Designing a nanobody against flagellar protein FlbD

The target is the bacterial flagellar protein FlbD.

Target sequence: MVILKRINGKEFVLNSDLIEFIEATPDTIVTLTNGKKIVVKETVEEVIDKVINYKREIYKSLLNIGNEV

Starting nanobody, numbered sequentially along the chain: QVQLVESGGGSVQPGGSLRLSCVVSGYISGVLEVGWFRQVPGKGLEWVSGILWSDGAPYYADSVKGRFTISQDNAKNTVYLQMNSLKPEDTAMYYCAAFDYDEPRRTLRRYWGKGTQVTVSS

A model of the two together, with the target as the first chain:
């Protein structure tokens, strides 16, 4: 799950597993696996960074059980 | 540009195990993540598991956590899904999928394999 912003600045939560395609034209357009398109304020690279950081946080949570590192 | 070939599907009894393989080939320098989705007839795609390509960090859907293990072999460009304690509700077509970032075009795209069938029945 990642928090993104619509063009009007309103935040929303997106399940990143539903992302099929992201392109810049010059706005960032996220196309979902069901064909729905969402225009977001973030750049393509910013969306990628948010998705990767979220997935790394899931992994850290899996490792953090009984481990203080 | 990215090609994915799954294998390892089949029929097993409840409580059984299967290991799926996904060979990743083509121009893979932009691949960020490889993972597995599944689809039961009459239902939508369900995300199962993924692994970050660069550091091998795995993550799982709650429905498979503790039963499935995703891993990678970088020398073979292969991702594995070890599925243990299989249940009838795990019956589905399993698809390997990869996220690839084409930096010159500034485009992120998910590529799909053709799928491999897993059937769990008593």
């Amino acid at each position: 799950m990642v928090i993104l912003k619509r063009i009007n600045g309103k935040e929303f939560v997106l399940n990143s597993d539903l992302i099929e395609f992201i392109e810049a034209t010059p706005d960032t357009i996220v196309t979902l696996t069901n064909g729905k398109k969402i225009v977001v304020k973030e750049t393509v690279e910013e969306v990628i960074d948010k998705v990767i950081n979220y997935k790394r946080e899931i992994y850290k949570s899996l490792l953090n059980i009984g481990n203080e590192v | 540009q990215v090609q994915l070939v799954e294998s390892g599907g089949g029929s097993v009894q409840p409580g059984g195990s299967l290991r799926l393989s996904c060979v990743v080939s083509g121009y893979i320098s932009g691949v960020l993540e490889v993972g597995w989705f599944r689809q039961v007839p009459g239902k939508g795609l369900e995300w199962v598991s993924g692994i970050l390509w660069s550091d091998g960090a795995p993550y799982y859907a709650d429905s498979v956590k503790g039963r499935f293990t995703i891993s990678q072999d970088n020398a073979k460009n292969t991702v594995y899904l070890q599925m243990n304690s299989l249940k009838p509700e795990d019956t589905a077509m399993y698809y390997c999928a990869a996220f690839d970032y084409d930096e010159p075009r500034r485009t992120l795209r998910r590529y799909w394999g053709k799928g491999t069938q897993v059937t769990v029945s008593s």

All structures and outcomes here are computed predictions, and none has been tested by experiment.

Round 1. Problem: What happens on mutating binder leucine 108 to tryptophan, in the CDR3 loop? Solution: Predicted binding is greatly reduced. Leu108 rests against target Ile22 and Ile48, and its backbone hydrogen bonds to that of Ile22. The mutant cannot be placed reliably, perhaps because tryptophan is too bulky for this hydrophobic patch.

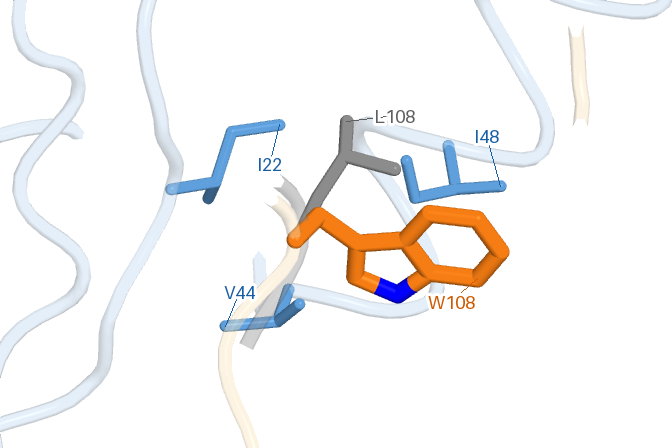
Leucine 108 to tryptophan, with the old side chain gray, the new one orange, and target Ile22, Val44 and Ile48 blue. Only one of the repeated predictions is pictured each time, with dashes for its possible hydrogen bonds; the discussion ignores those that don't recur across predictions.

Round 2. Problem: How does the binder fare with arginine 110 to tyrosine, also in CDR3? Solution: The modelled interaction gets much weaker. Arg110 hydrogen bonds to the target backbone at Ser16, Asp17 and Ile19, and pairs backbones with Glu20. The mutant's position is uncertain, but tyrosine probably cannot replace arginine's spread of hydrogen bond donors.

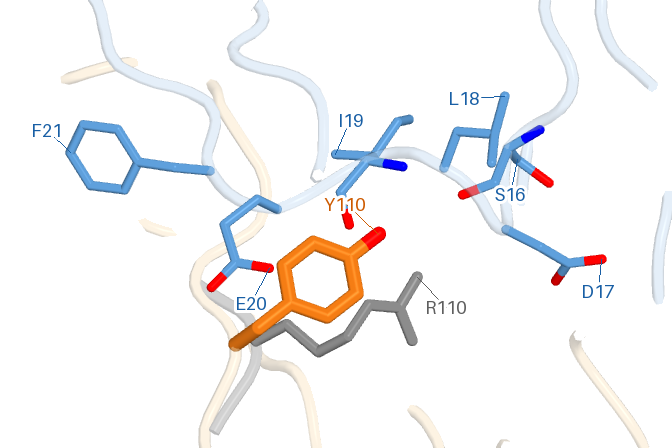
Arginine 110 to tyrosine, overlaid on the earlier pose beside target Ser16 through Phe21.

Round 3. Problem: What about binder leucine 108 to phenylalanine? Solution: The mutation is predicted to impair binding severely. No trustworthy arrangement replaces leucine's fit against target Ile22 and Ile48. Phenylalanine is also hydrophobic, so shape seems to matter.

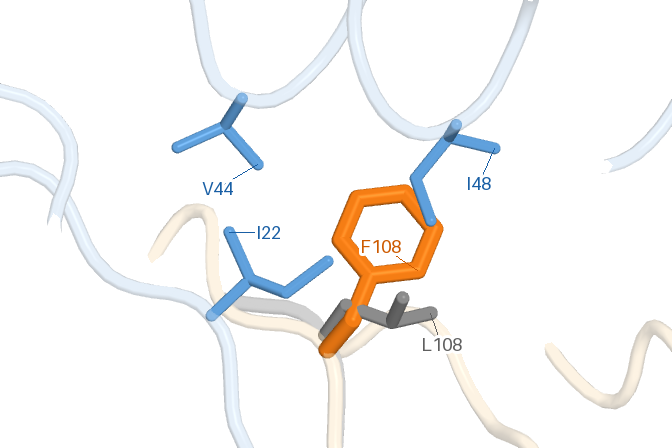
Leucine 108 to phenylalanine, with target Ile22, Val44 and Ile48.

Round 4. Problem: And binder leucine 108 to arginine? Solution: This is predicted to destabilize the complex greatly. The model finds no dependable placement, plausibly because a charge is costly to bury between target Ile22 and Ile48.

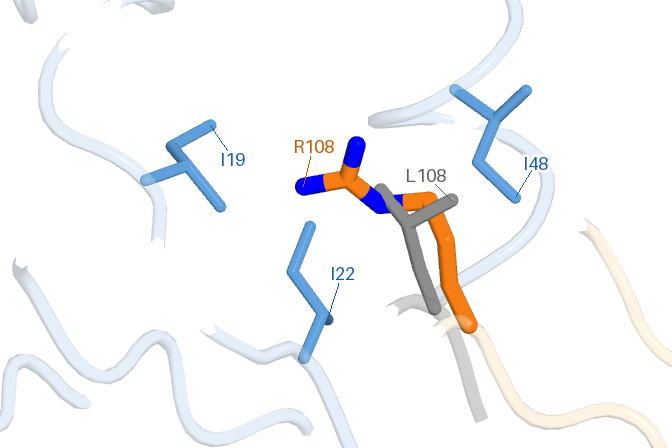
Leucine 108 to arginine, overlaid on the earlier pose beside target Ile19, Ile22 and Ile48.

Round 5. Problem: What follows from combining binder leucine 32 to isoleucine, alanine 57 to leucine, tyrosine 101 to histidine and threonine 107 to leucine? Solution: Predicted binding is reduced. Originally, Leu32 grazes target Ile48 and Ile52, Ala57 meets target Tyr59, Tyr101 hydrogen bonds to target Glu45, and Thr107 lies on target Phe21. The new geometry is uncertain, and no single mutation can be blamed.

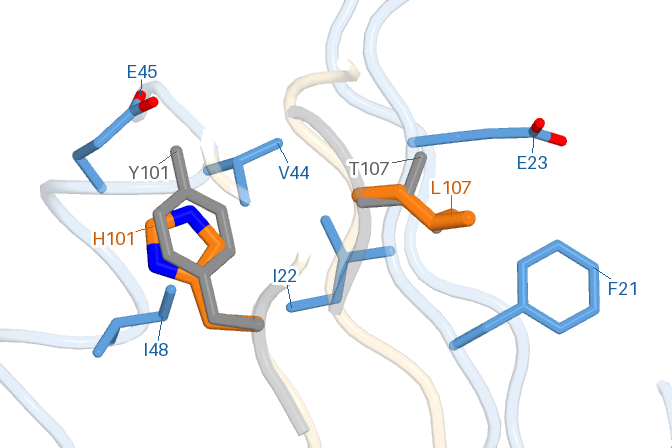
Tyrosine 101 to histidine and threonine 107 to leucine, with target Phe21, Glu45 and Ile48.

Round 6. Problem: What does binder tyrosine 59 to alanine do in CDR2? Solution: The modelled interaction gets weaker. The tyrosine leans on and hydrogen bonds to target Lys55, whereas alanine makes no lasting contact. That loss may explain the result, at least in this version of the binder.

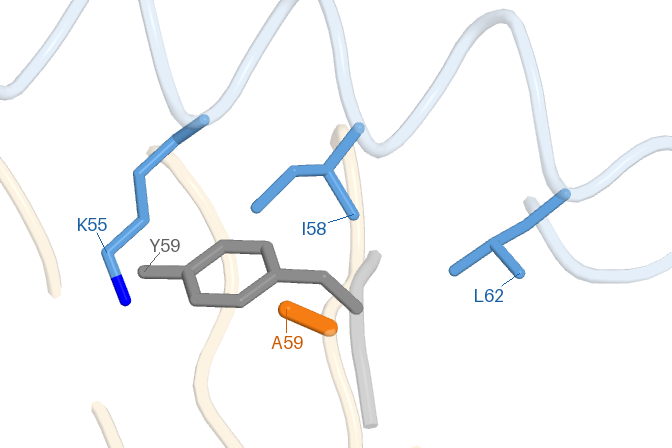
Binder tyrosine 59 to alanine, with target Lys55, Ile58 and Leu62.

Round 7. Problem: How does binder arginine 109 to leucine compare with the running best? Solution: It is far inferior by the score. Arg109 lies against target Phe21, and the mutant has no reliable placement. Arginine's flat, charged tip may suit an aromatic ring better than a branched hydrocarbon does.

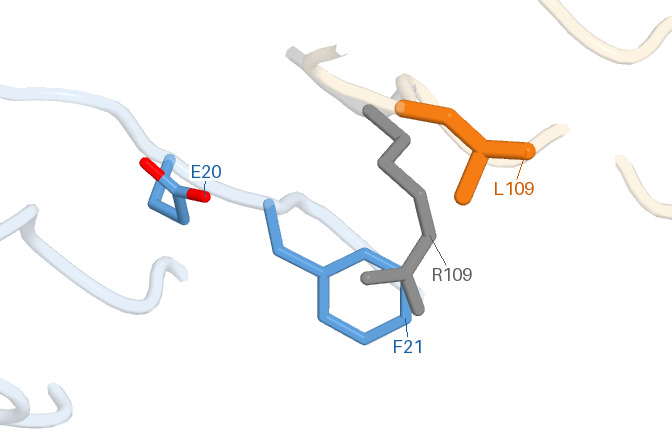
Arginine 109 to leucine, overlaid on the earlier pose beside target Glu20 and Phe21.

Round 8. Problem: What if the binder takes glutamate 33 to aspartate, aspartate 55 to glycine, arginine 106 to phenylalanine and leucine 108 to proline? Solution: Predicted binding is sharply reduced. Glu33, Asp55 and Arg106 form salt bridges with target Lys55, Arg56 and Glu45, respectively, and proline lacks the backbone NH that Leu108 can offer. Any of these changes could contribute, and the mutant's contacts are unresolved.

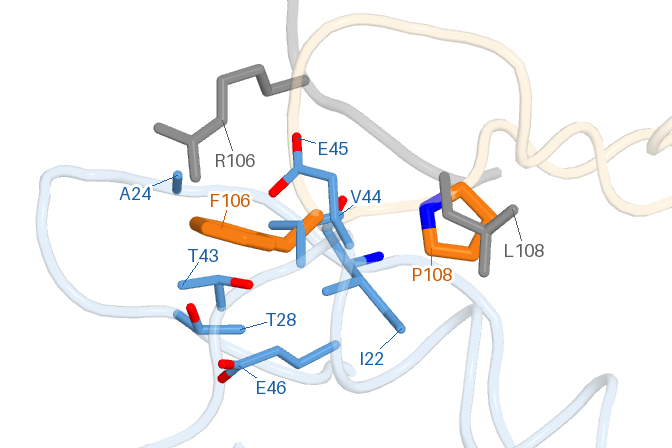
Leucine 108 to proline and arginine 106 to phenylalanine, overlaid on the earlier pose beside target Ile22 and Glu45.

Round 9. Problem: What does binder alanine 57 to leucine do alone? Solution: Predicted binding is essentially unchanged, so alanine stays. Leucine still meets target Tyr59 and also reaches Arg56, while binder Leu32 settles against target Ile48. Binder Ser54 loses its hydrogen bond to target Arg56, possibly cancelling those gains.

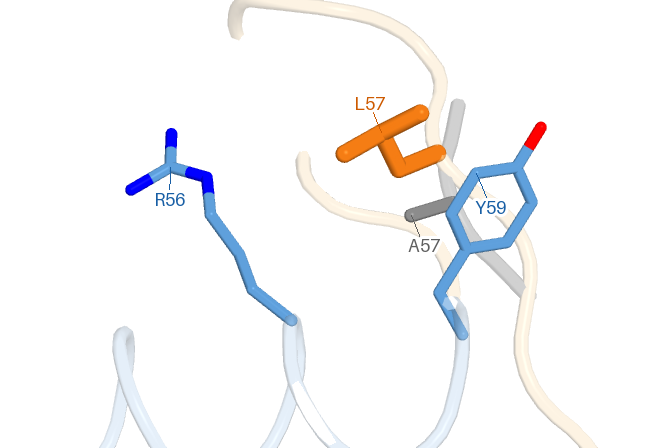
Alanine 57 to leucine, with target Arg56 and Tyr59.

Round 10. Problem: What is the effect of binder arginine 106 to glutamine, in CDR3? Solution: It is predicted to destabilize the complex strongly. Neutral glutamine cannot keep the salt bridge to target Glu45, and no convincing pose emerges. Positive charge in this part of the loop may matter.

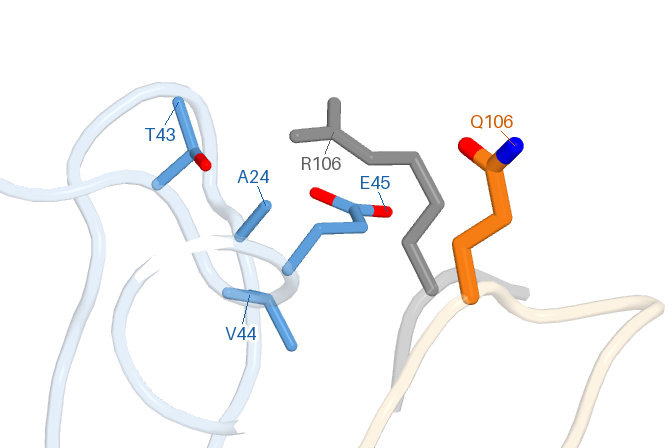
Arginine 106 to glutamine, overlaid on the earlier pose beside target Val44 and Glu45.

Round 11. Problem: How do binder proline 58 to threonine, aspartate 100 to histidine, glutamate 103 to arginine and arginine 106 to lysine fare together? Solution: Predicted binding is improved, and this design replaces the start as the running best. Thr58 only brushes target Tyr59, where proline rested, and Lys106 gives up the salt bridge to target Glu45. Positions 100 and 103 have no persistent contact before or after, though binder Leu32 gains one with target Ile48. These contacts explain little. A more positive CDR3 may suit the acidic surface nearby, but no mutation earns individual credit.

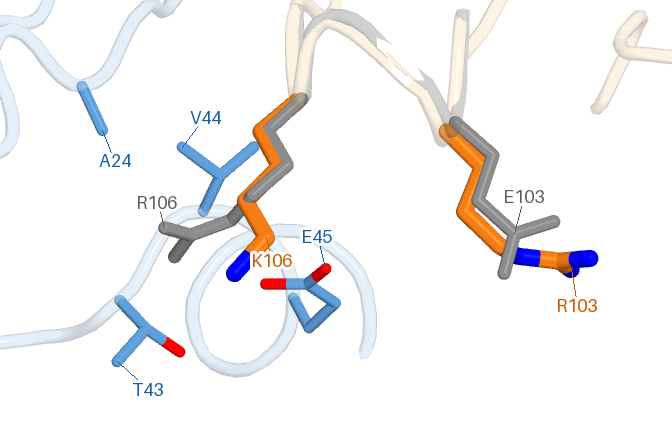
Arginine 106 to lysine and glutamate 103 to arginine, with target Ala24, Val44 and Glu45.

Round 12. Problem: What comes of binder phenylalanine 99 to aspartate, in CDR3? Solution: The modelled interaction gets far weaker. Contact with target Ile19 disappears, as does binder Arg110's hydrogen bond to target Ser16, and target Lys55 trades packing with binder Leu52 for Glu33. A negative charge may be unwelcome beside hydrophobic Ile19 and its acidic neighbours.

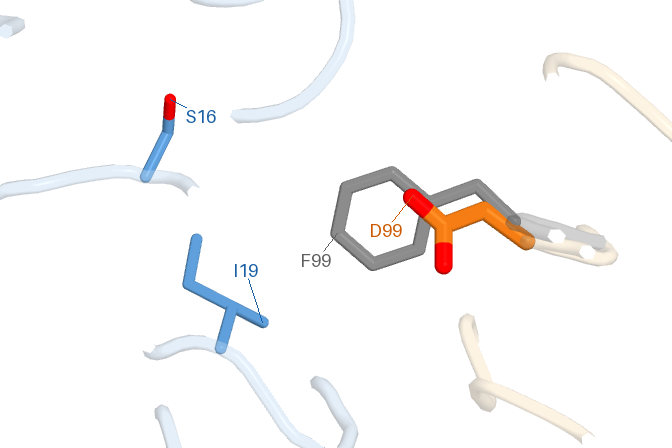
Phenylalanine 99 to aspartate, with target Ser16 and Ile19.

Round 13. Problem: What about binder tyrosine 59 to glycine? Solution: Predicted binding is about the same, and the mutation is not kept. Packing against target Lys55 and Ile58 is lost, but binder Glu33 gains packing with target Lys55 and a hydrogen bond to target Tyr59. Such rearrangement may compensate, in a background that differs from that of round 6.

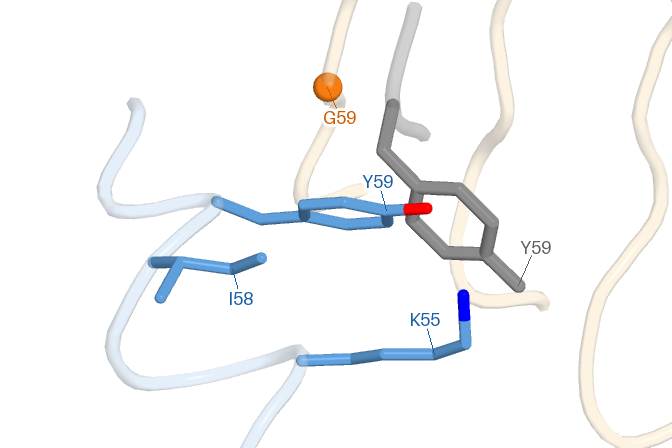
Binder tyrosine 59 to glycine, with target Lys55, Ile58 and Tyr59.

Round 14. Problem: How does the binder respond to phenylalanine 99 to leucine? Solution: The mutation is predicted to improve binding and joins the running best. Leucine does not hold the contact with target Ile19, while binder Glu33 gains packing against target Lys55. The contacts leave the improvement largely unexplained, but suggest that aspartate's problem is its charge rather than the loss of Ile19.

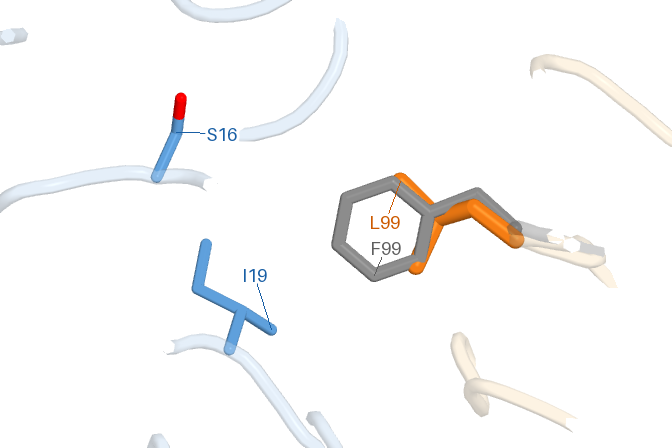
Phenylalanine 99 to leucine, with target Ser16 and Ile19.

Round 15. Problem: What results from binder leucine 32 to histidine, arginine 103 to serine, leucine 108 to arginine and arginine 109 to tyrosine? Solution: Predicted binding is greatly reduced. In the running best, Arg103 now forms a salt bridge with target Glu45, and the other three cover target Phe21, Ile22 and Ile48. The variant cannot be positioned with confidence, and round 4 suggests that arginine at 108 could alone account for that.

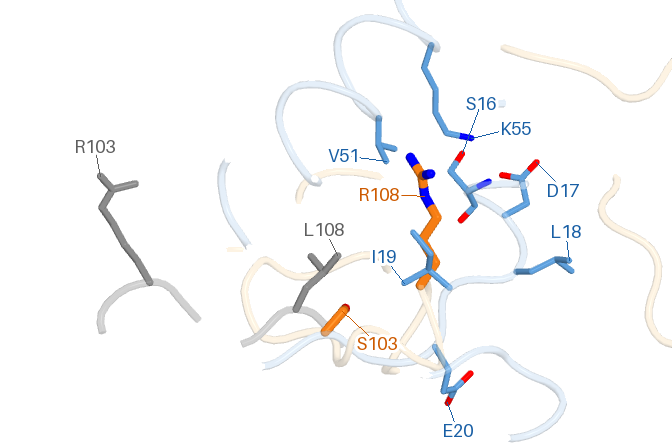
Leucine 108 to arginine and arginine 103 to serine, overlaid on the earlier pose with target Ser16 through Glu20, Val51 and Lys55.

Round 16. Problem: Where do binder aspartate 55 to glutamate, alanine 57 to valine, threonine 107 to valine and leucine 108 to methionine lead? Solution: The variant is inferior by the score. Each position keeps its partners, and Met108 also reaches target Ile19. However, binder Leu52 and Ser54 both lose their hold on target Arg56, a possible cause that cannot be traced to one mutation.

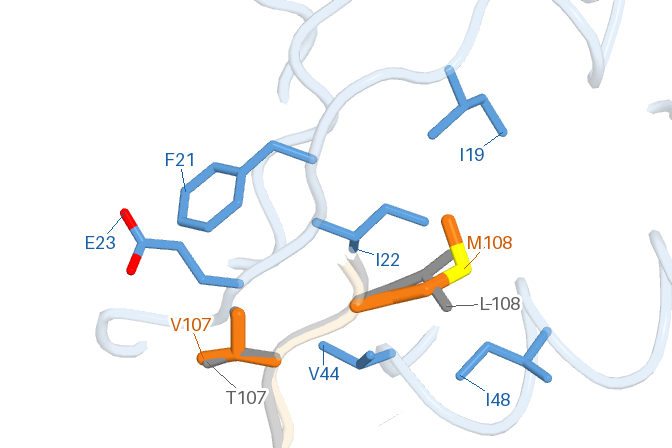
Leucine 108 to methionine and threonine 107 to valine, with target Ile19, Phe21, Ile22 and Ile48.

Round 17. Problem: What happens with binder tyrosine 59 to leucine? Solution: The modelled interaction gets stronger, and the mutation is carried forward. Here tyrosine contacts only target Lys55, whereas leucine also meets Ile58. Its compact hydrophobic shape probably fits well between that isoleucine and the lysine's hydrocarbon stem.

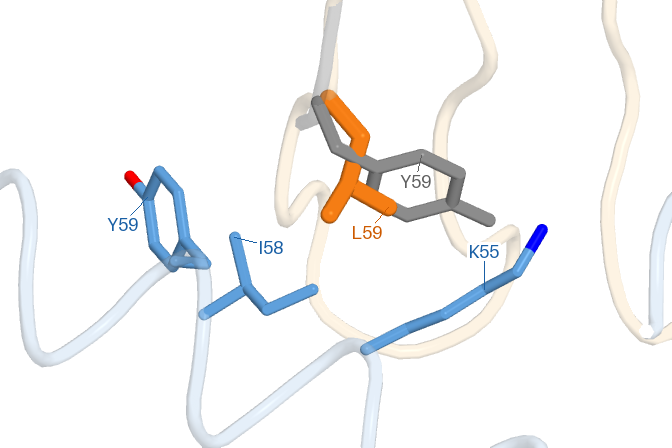
Binder tyrosine 59 to leucine, with target Lys55, Ile58 and Tyr59.

Round 18. Problem: How does binder leucine 59 to glutamate fare? Solution: It is predicted to impair binding greatly. Glutamate forms a salt bridge with target Lys55 and still touches Ile58, but sits close to target Asp17. Binder Phe37 loses contact with that aspartate, and binder Arg110 loses its hydrogen bond to target Ser16. Repulsion between the acids likely outweighs the new bridge.

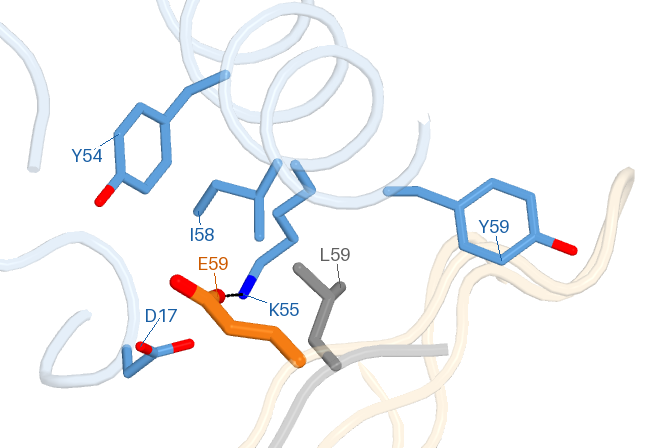
Binder leucine 59 to glutamate, with target Asp17, Lys55 and Ile58.

The overall best is the round 17 design, whose predicted binding is greatly improved over the start. It carries proline 58 to threonine, tyrosine 59 to leucine, phenylalanine 99 to leucine, aspartate 100 to histidine, glutamate 103 to arginine and arginine 106 to lysine.

Final sequence: QVQLVESGGGSVQPGGSLRLSCVVSGYISGVLEVGWFRQVPGKGLEWVSGILWSDGATLYADSVKGRFTISQDNAKNTVYLQMNSLKPEDTAMYYCAALHYDRPRKTLRRYWGKGTQVTVSS

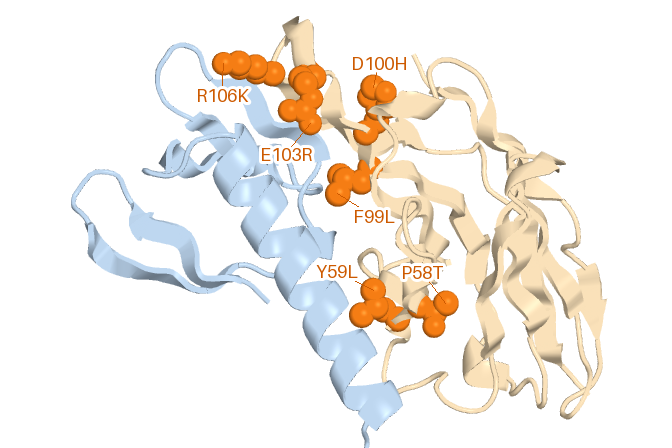
The final complex, with the target pale blue, the binder pale orange and side chains that differ from the start as orange spheres.

Against FlbD, the predictions favor a CDR3 that pairs its backbone with target Glu20 and Ile22. They favor leucine at binder position 108 for target Ile22 and Ile48, arginine at 109 for target Phe21, and arginine at 110 for the target backbone around Ser16. Binder Tyr101 and a nearby positive charge appear to suit target Glu45. Along the target helix, binder Glu33 pairs with target Lys55, while binder Leu52, Ser54 and Asp55 hold target Arg56. Leucine is the preferred residue among those tried at binder positions 59 and 99. The predictions argue against aromatic residues or arginine at 108, glutamine at 106, and acids at 59 or 99, even where a salt bridge is on offer.